# Changing a nanobody against a DUF3237 domain-containing protein

The target is a DUF3237 domain-containing protein: MPTLTSLCTIVVTLDFTPIGKVGTGLRIDVPFSGVATSSHWDGERPVEGVDYVTIDGNGIQQLDIRGRIGTGKEVVSYRAVGRGNEAGPMELLVFETANEELAHLNSTIAVAVGSVDGNQLTLDVSAVER

The starting nanobody, numbered sequentially along its chain: DVQLVESGGGLVQPGGSLRLSCAASGFTDDDYLMGWFRQAPGKEREFIGAIYWDVGATYYADSEQGRFTISRDNSKNTLYLQMNSLRPEDTAVYYCAKADGKTTYFRSEKVYDYWGQGTLVTVSS

Structure prediction before any mutation:
């Protein structure tokens, strides 16, 4: 049975840019910015990215995210896919970084559960471990 | 002082049409979301659809099956709900609502900061 180990908490402000109704549903781009905190580093690291949301005919938000945590030599790029509903988003994340101290993230799969309050999203991110 | 006032409700026969209006006042920007909800007797309030005011993009719940259309008139700051092919099960109090800012969680009542008083629609022969 895989286990979950806390990796970080992401708190971001969401900026909603509606695209409109297209063939796949209602498209909205959601740029976001904020911070990540973790027991694995001191203080806050900046977070920035975009969620390319499609809301399908059943009201499910299809999440497609490209983001970054940290800057400079400590930067980690991530991609996420997910689903959103009234309870908030759930996501699956994968990472890329050239930083040697964070290199374990290149082979890490994570999951996240979030809640939204107004334009603020809080995501609890956990690494999946064997 | 945000105020929302619905009007246009009334008695209509099955198969008929009705247009509801929601006059909005007390704000000056267009960076917001508005929605239509309804509440039938003895039921929870149900999401009908929403509009992002600035771009005019709309979303509809599947339950109305294409019978309802949301539109707006910027010059009158008024939201409309055009309802066609009305059925007895459409009988409800209809509410408009406004959220400050935009969200993708617009199906949830919790994201709306302001609500109108409602207007009763009765579909009966």
């Amino acid at each position: 049975m895989p286990t979950l180990t806390s990796l970080c908490t992401i708190v971001v402000t969401l900026d909603f840019t509606p695209i409109g109704k297209v063939g796949t549903g209602l498209r909205i781009d959601v740029p976001f910015s904020g911070v990540a905190t973790s027991s694995h580093w001191d203080g806050e690291r900046p977070v920035e990215g975009v969620d390319y949301v499609t809301i399908d005919g059943n009201g499910i938000q299809q999440l497609d995210i490209r983001g970054r945590i940290g800057t400079g030599k400590e930067v980690v790029s991530y991609r996420a896919v997910g689903r959103g509903n009234e309870a908030g988003p759930m996501e699956l994340l994968v990472f890329e970084t050239a930083n040697e101290e964070l290199a374990h993230l290149n082979s890490t799969i994570a999951v996240a559960v979030g809640s939204v309050d107004g334009n603020q999203l809080t995501l609890d991110v956990s690494a999946v471990e064997r | 002082d945000v105020q929302l006032v619905e009007s246009g409700g009334g008695l209509v026969q099955p198969g008929g049409s009705l247009r509801l209006s929601c006059a909005a006042s007390g704000f000056t920007d267009d960076d917001y979301l508005m929605g239509w909800f309804r509440q039938a007797p003895g039921k929870e309030r149900e999401f009908i659809g929403a509009i992002y005011w600035d771009v005019g993009a709309t979303y509809y719940a599947d339950s109305e099956q294409g019978r309802f259309t949301i539109s707006r008139d910027n010059s009158k700051n008024t939201l409309y709900l055009q309802m066609n092919s009305l059925r007895p099960e459409d009988t409800a109090v209809y509410y408009c609502a406004k959220a400050d800012g935009k969200t993708t969680y617009f199906r949830s009542e919790k994201v709306y900061d302001y609500w109108g008083q409602g207007t009763l629609v009765t579909v009966s022969s």

All structures and binding outcomes here are computed predictions, not laboratory measurements.

## Mutant 1

Changing the binder's Lys102 to Asn, in CDR3, gives tighter predicted binding. Lysine lies against target Phe16 and Pro18, while asparagine keeps only Pro18, and CDR2 picks up contacts with target Gly20, Lys21 and Leu26. A short, neutral side chain may suit this nonpolar patch better than a charged one. This mutant becomes the reference, the design that further changes build on.

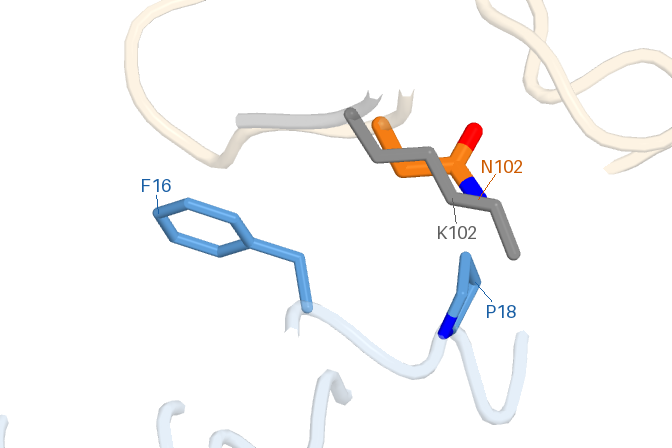
Lys102 to Asn beside target Phe16 and Pro18, with the old side chain gray, the new one orange and target residues blue. The close-ups each come from a single predicted structure, whose polar contacts are dashed; some don't hold up in repeat predictions, and the text doesn't count them.

## Mutant 2

Against the reference, the variant with Ala99 to Gly and Thr103 to Ser wins on predicted affinity. Position 99 has no steady target contact either way, and serine rests on target Phe16 as threonine does. Binder Tyr52 and Thr104 gain contacts with target Ile55 and Val53 respectively, though some CDR2 contacts disappear. The smaller residues may let CDR3 settle differently. Both carry forward.

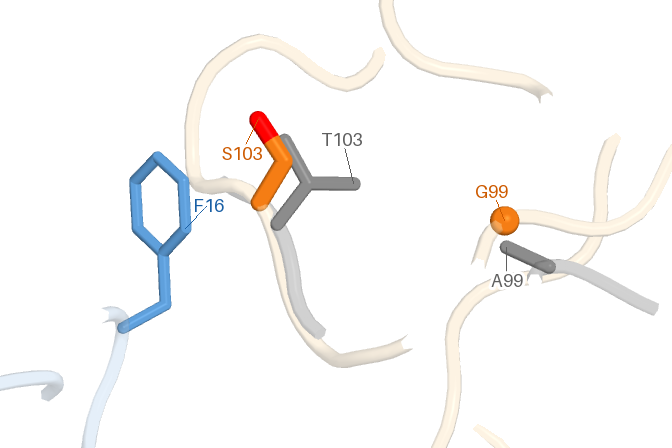
Thr103 to Ser and Ala99 to Gly, with target Phe16.

## Mutant 3

The binder bearing Lys110 to Tyr is predicted to stick far worse than the reference, which stays. Lys110, in CDR3, contacts target Asp117 and forms a backbone-to-backbone hydrogen bond with target Gly118. The mutant cannot be placed reliably, so I can only infer that a rigid ring fits beside this target loop less easily than a flexible chain.

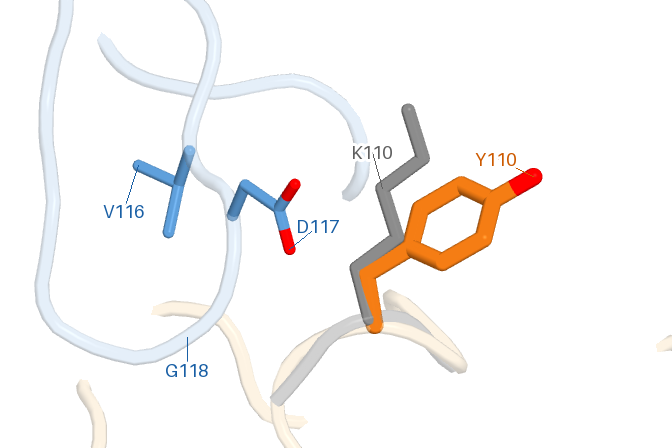
Lys110 to Tyr laid onto the earlier pose, with target Val116, Asp117 and Gly118.

## Mutant 4

With Asp100 to Asn and Lys110 to Ser, the binder is expected to bind more tightly. Serine keeps the contact with target Asp117 and uses its hydroxyl to hydrogen-bond to the target's Gly118 backbone. Position 100 has no steady contact before or after, though losing its charge could matter. The credit cannot be divided, and both changes join the reference.

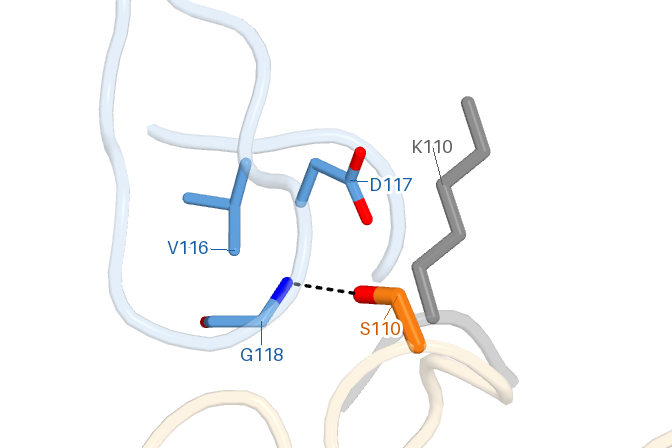
Lys110 to Ser, with target Val116, Asp117 and Gly118.

## Mutant 5

Against the reference, the combination of Val55 to Leu, Thr104 to Asp, Ser110 to Arg and Val111 to Ala loses heavily on predicted affinity and is dropped. No dependable pose emerges. The binder's two valines only graze the target, but its Thr104 sits among target Phe16, Ile28, Val53 and Ile55 and hydrogen-bonds to target Gln61. Burying a carboxylate there is my main suspect, although the Ser110 hydroxyl goes too.

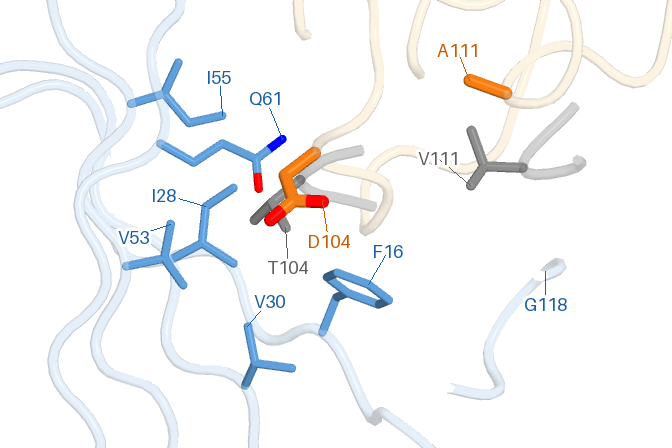
Thr104 to Asp and Val111 to Ala, with target Phe16, Ile28, Val30, Val53, Ile55, Gln61 and Gly118.

## Mutant 6

The binder carrying Tyr52 to Arg, Tyr59 to Phe, Ser103 to Ile and Tyr105 to Ala is modelled as sticking far worse, with no trustworthy pose. In the reference, which stays, CDR2's Tyr52 and Tyr59 cover target Leu26 and Ile55, while binder Tyr105 lies across target Gln61, Gly88, Pro89 and Val116. Swapping one ring for a charge and another for a methyl plausibly removes much nonpolar packing.

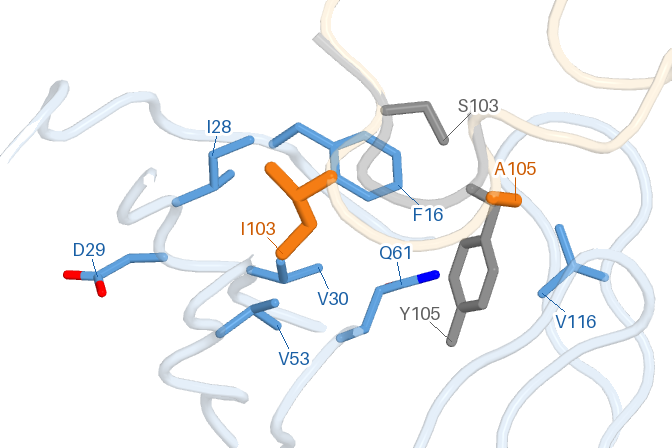
Tyr105 to Ala and Ser103 to Ile laid onto the earlier pose, with target Phe16, Ile28, Asp29, Val30, Val53, Gln61 and Val116.

## Mutant 7

Changing Gly101 to Phe, Asn102 to Lys, Ser103 to Thr and Arg107 to Leu makes predicted binding much looser. Leucine loses arginine's hydrogen bond to the target's Gly59 backbone and its contact with target Glu86. The new phenylalanine reaches target Gly118 and Asn119, and the pose shifts, taking binder Tyr52 off target Leu26, Ile28 and Ile55. The new contacts apparently cannot repay those losses. Nothing is kept.

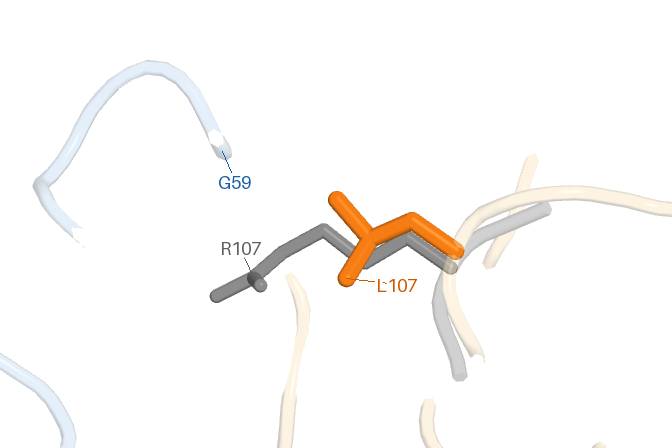
Arg107 to Leu near target Gly59, with the old binder laid onto the new pose.

## Mutant 8

The variant with Tyr52 to Val, Tyr59 to Pro, Ser103 to Asp and Ser110 to Phe loses badly to the reference on computed affinity and is discarded. Without a reliable pose, there are only suspects: both CDR2 rings leave target Leu26 and Ile55, proline may distort the binder's strand, a charge arrives beside target Phe16, and position 110 is aromatic again.

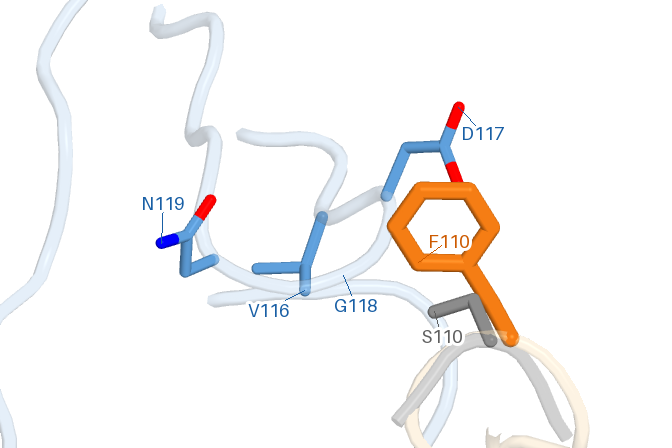
Ser110 to Phe laid onto the earlier pose, with target Val116, Asp117, Gly118 and Asn119.

## Mutant 9

The binder bearing Gly101 to Gln and Thr104 to Ile is predicted to stick about as well as the reference, which stays. Glutamine just brushes target Asn119. Isoleucine keeps target Phe16, Ile28 and Val53 and the hydrogen bond from its own backbone to target Gln61, but loses target Ile55 and threonine's side-chain bond. Extra nonpolar surface may offset the missing hydroxyl.

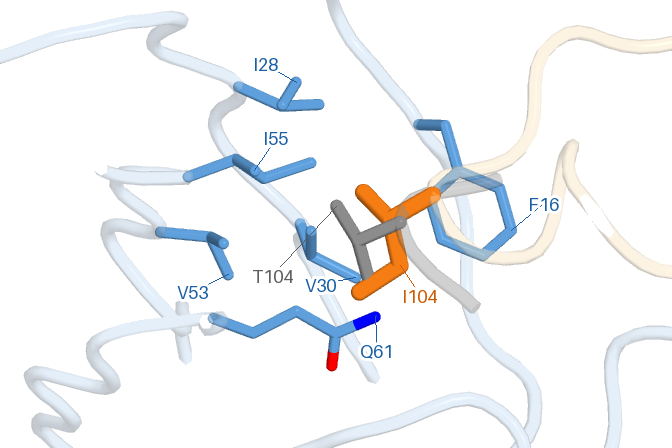
Thr104 to Ile, with target Phe16, Ile28, Val30, Val53, Ile55 and Gln61.

## Mutant 10

With Asn102 to Tyr and Thr104 to Leu, modelled binding is far looser, so neither is kept. Tyrosine settles against target Pro18 and Ile28, and leucine extends to target Val30. However, binder Tyr105 leaves target Gln61, Gly88 and Pro89 and meets Phe16. The added bulk may gain local contacts at the cost of displacing a useful neighbor.

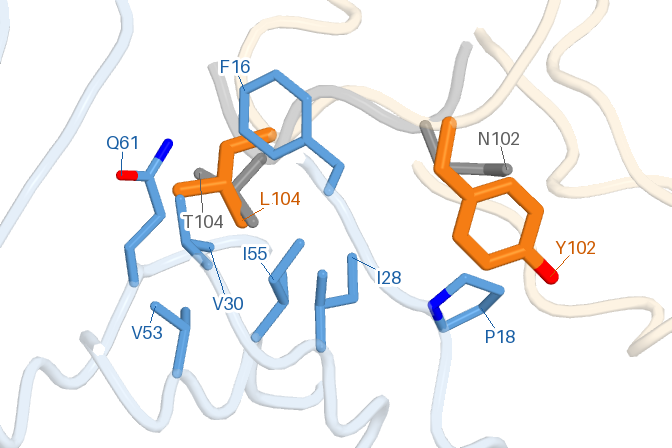
Thr104 to Leu and Asn102 to Tyr, with target Phe16, Pro18, Ile28, Val30, Val53, Ile55 and Gln61.

## Mutant 11

Against the reference, the Ser108 to Asp and Ser110 to Arg variant loses by a wide margin on predicted affinity and is set aside. Arginine hydrogen-bonds to the target's Val116 backbone but gives up serine's hold on target Asp117 and Gly118. Position 108 goes from grazing target Glu86 to grazing Val116, perhaps because the two carboxylates repel.

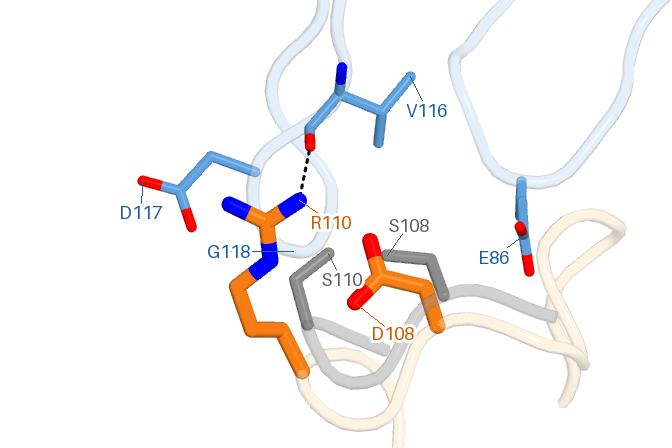
Ser110 to Arg and Ser108 to Asp, with target Glu86, Val116, Asp117 and Gly118.

## Mutant 12

The binder with Asp31 to Gly, in CDR1, and Asn102 to Gln is expected to stick worse than the reference, which stays. Glycine loses a faint contact with target Pro18, while glutamine sits more fully against that proline than asparagine does. These small differences do not explain the decline.

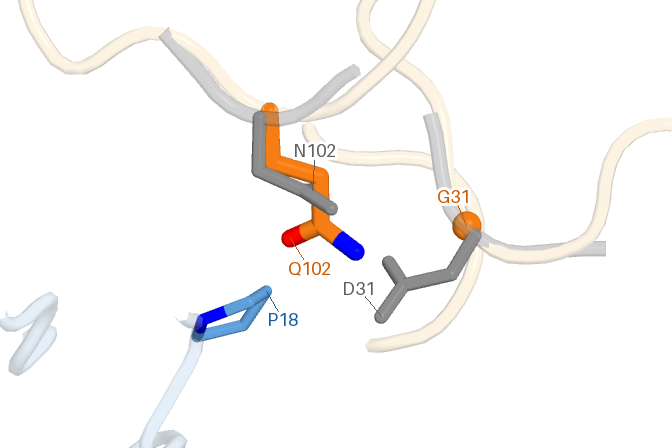
Asn102 to Gln and Asp31 to Gly, with target Pro18.

## Mutant 13

Changing Ser103 to Gly and Thr104 to Ile gives much looser predicted binding, and the pair is dropped. Isoleucine keeps threonine's nonpolar partners, whereas glycine only skims target Phe16, on which serine rests. Since isoleucine is tolerated in mutant 9, glycine is the likelier cause, possibly through added loop flexibility, although that comparison also differs at position 101.

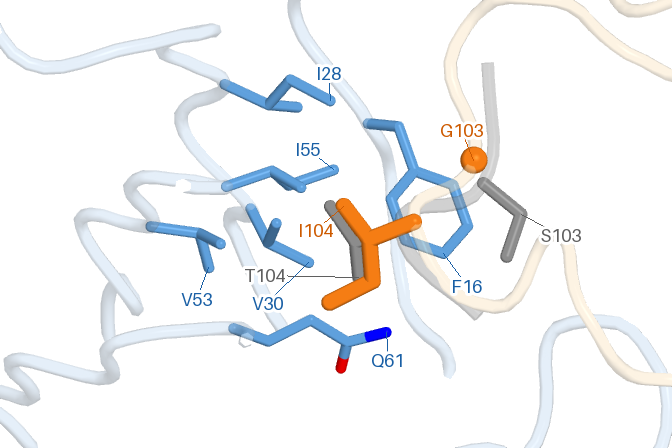
Thr104 to Ile and Ser103 to Gly, with target Phe16, Ile28, Val30, Val53, Ile55 and Gln61.

## Mutant 14

The Tyr52 to Lys and Asn102 to Val variant falls far behind the reference on computed affinity and is not kept. Its placement is uncertain. In the reference, Asn102 touches the target only lightly, while Tyr52 covers target Leu26, Ile28 and Ile55. Replacing that ring with a charge is probably the larger problem.

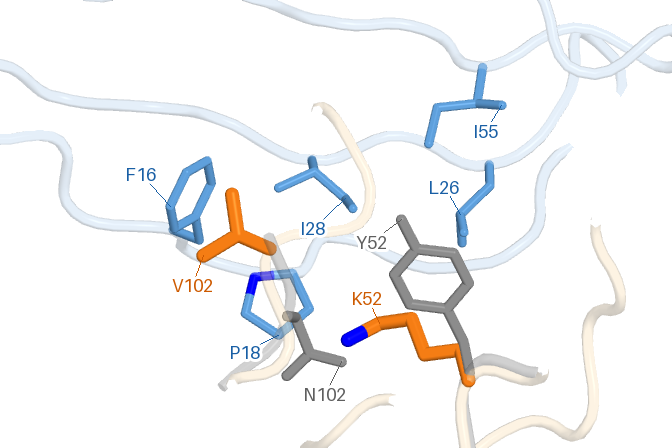
Asn102 to Val and Tyr52 to Lys laid onto the earlier pose, with target Phe16, Pro18, Leu26, Ile28 and Ile55.

## Mutant 15

The binder bearing Gly101 to Gln, Thr104 to Ile, Phe106 to Tyr and Ser108 to Thr is predicted to stick better than the reference, and all four are kept. Glutamine now rests on target Phe16, and isoleucine sits as in mutant 9. Tyrosine retains phenylalanine's contacts with target Ile55 and Gly59 and adds a hydrogen bond to that glycine's backbone. Threonine bonds to the backbone of target Glu86, which serine only grazes. Because the first two changes merely tie in mutant 9, the gain appears to come from adding Tyr106, Thr108 or both.

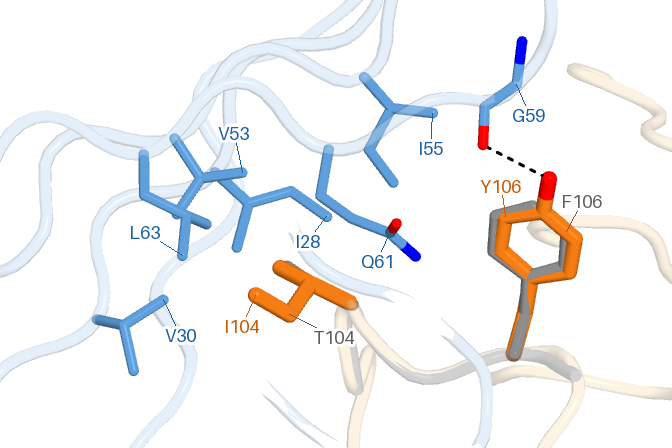
Thr104 to Ile and Phe106 to Tyr, with target Ile28, Val30, Val53, Ile55, Gly59, Gln61 and Leu63.

## What the target wants

Mutant 15 is the best design overall, with a confidently modelled interface and far better predicted binding than the start: DVQLVESGGGLVQPGGSLRLSCAASGFTDDDYLMGWFRQAPGKEREFIGAIYWDVGATYYADSEQGRFTISRDNSKNTLYLQMNSLRPEDTAVYYCAKGNQNSIYYRTESVYDYWGQGTLVTVSS

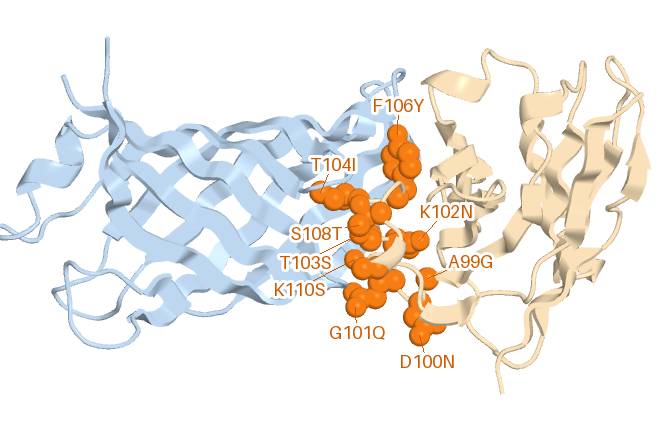
The final complex, with the target pale blue, the binder pale orange and side chains that differ from the start as orange spheres.

The predictions favor nonpolar cover for the target's strands: binder Tyr52 and Tyr59 over target Leu26 and Ile55, and a beta-branched Thr or Ile at 104 against target Phe16, Ile28 and Val53, its backbone bonded to target Gln61. Binder Tyr105 adds a ring over target Gly88, Pro89 and Val116.

Around that core, they favor small polar residues, Asn102 and Ser103, and side chains that hydrogen-bond to the target's backbone: binder Tyr106 and Arg107 to Gly59, Thr108 to Glu86, and Ser110 to Gly118.

The clearest thing to avoid is Tyr at binder position 110, which is tested alone. On the less direct evidence of combined changes, the predictions also disfavor losing the rings at 52 and 105, charges at 52, 103, 104 or 108, Gly at 103, Arg or Phe at 110, and extra bulk at 102 and 104 together.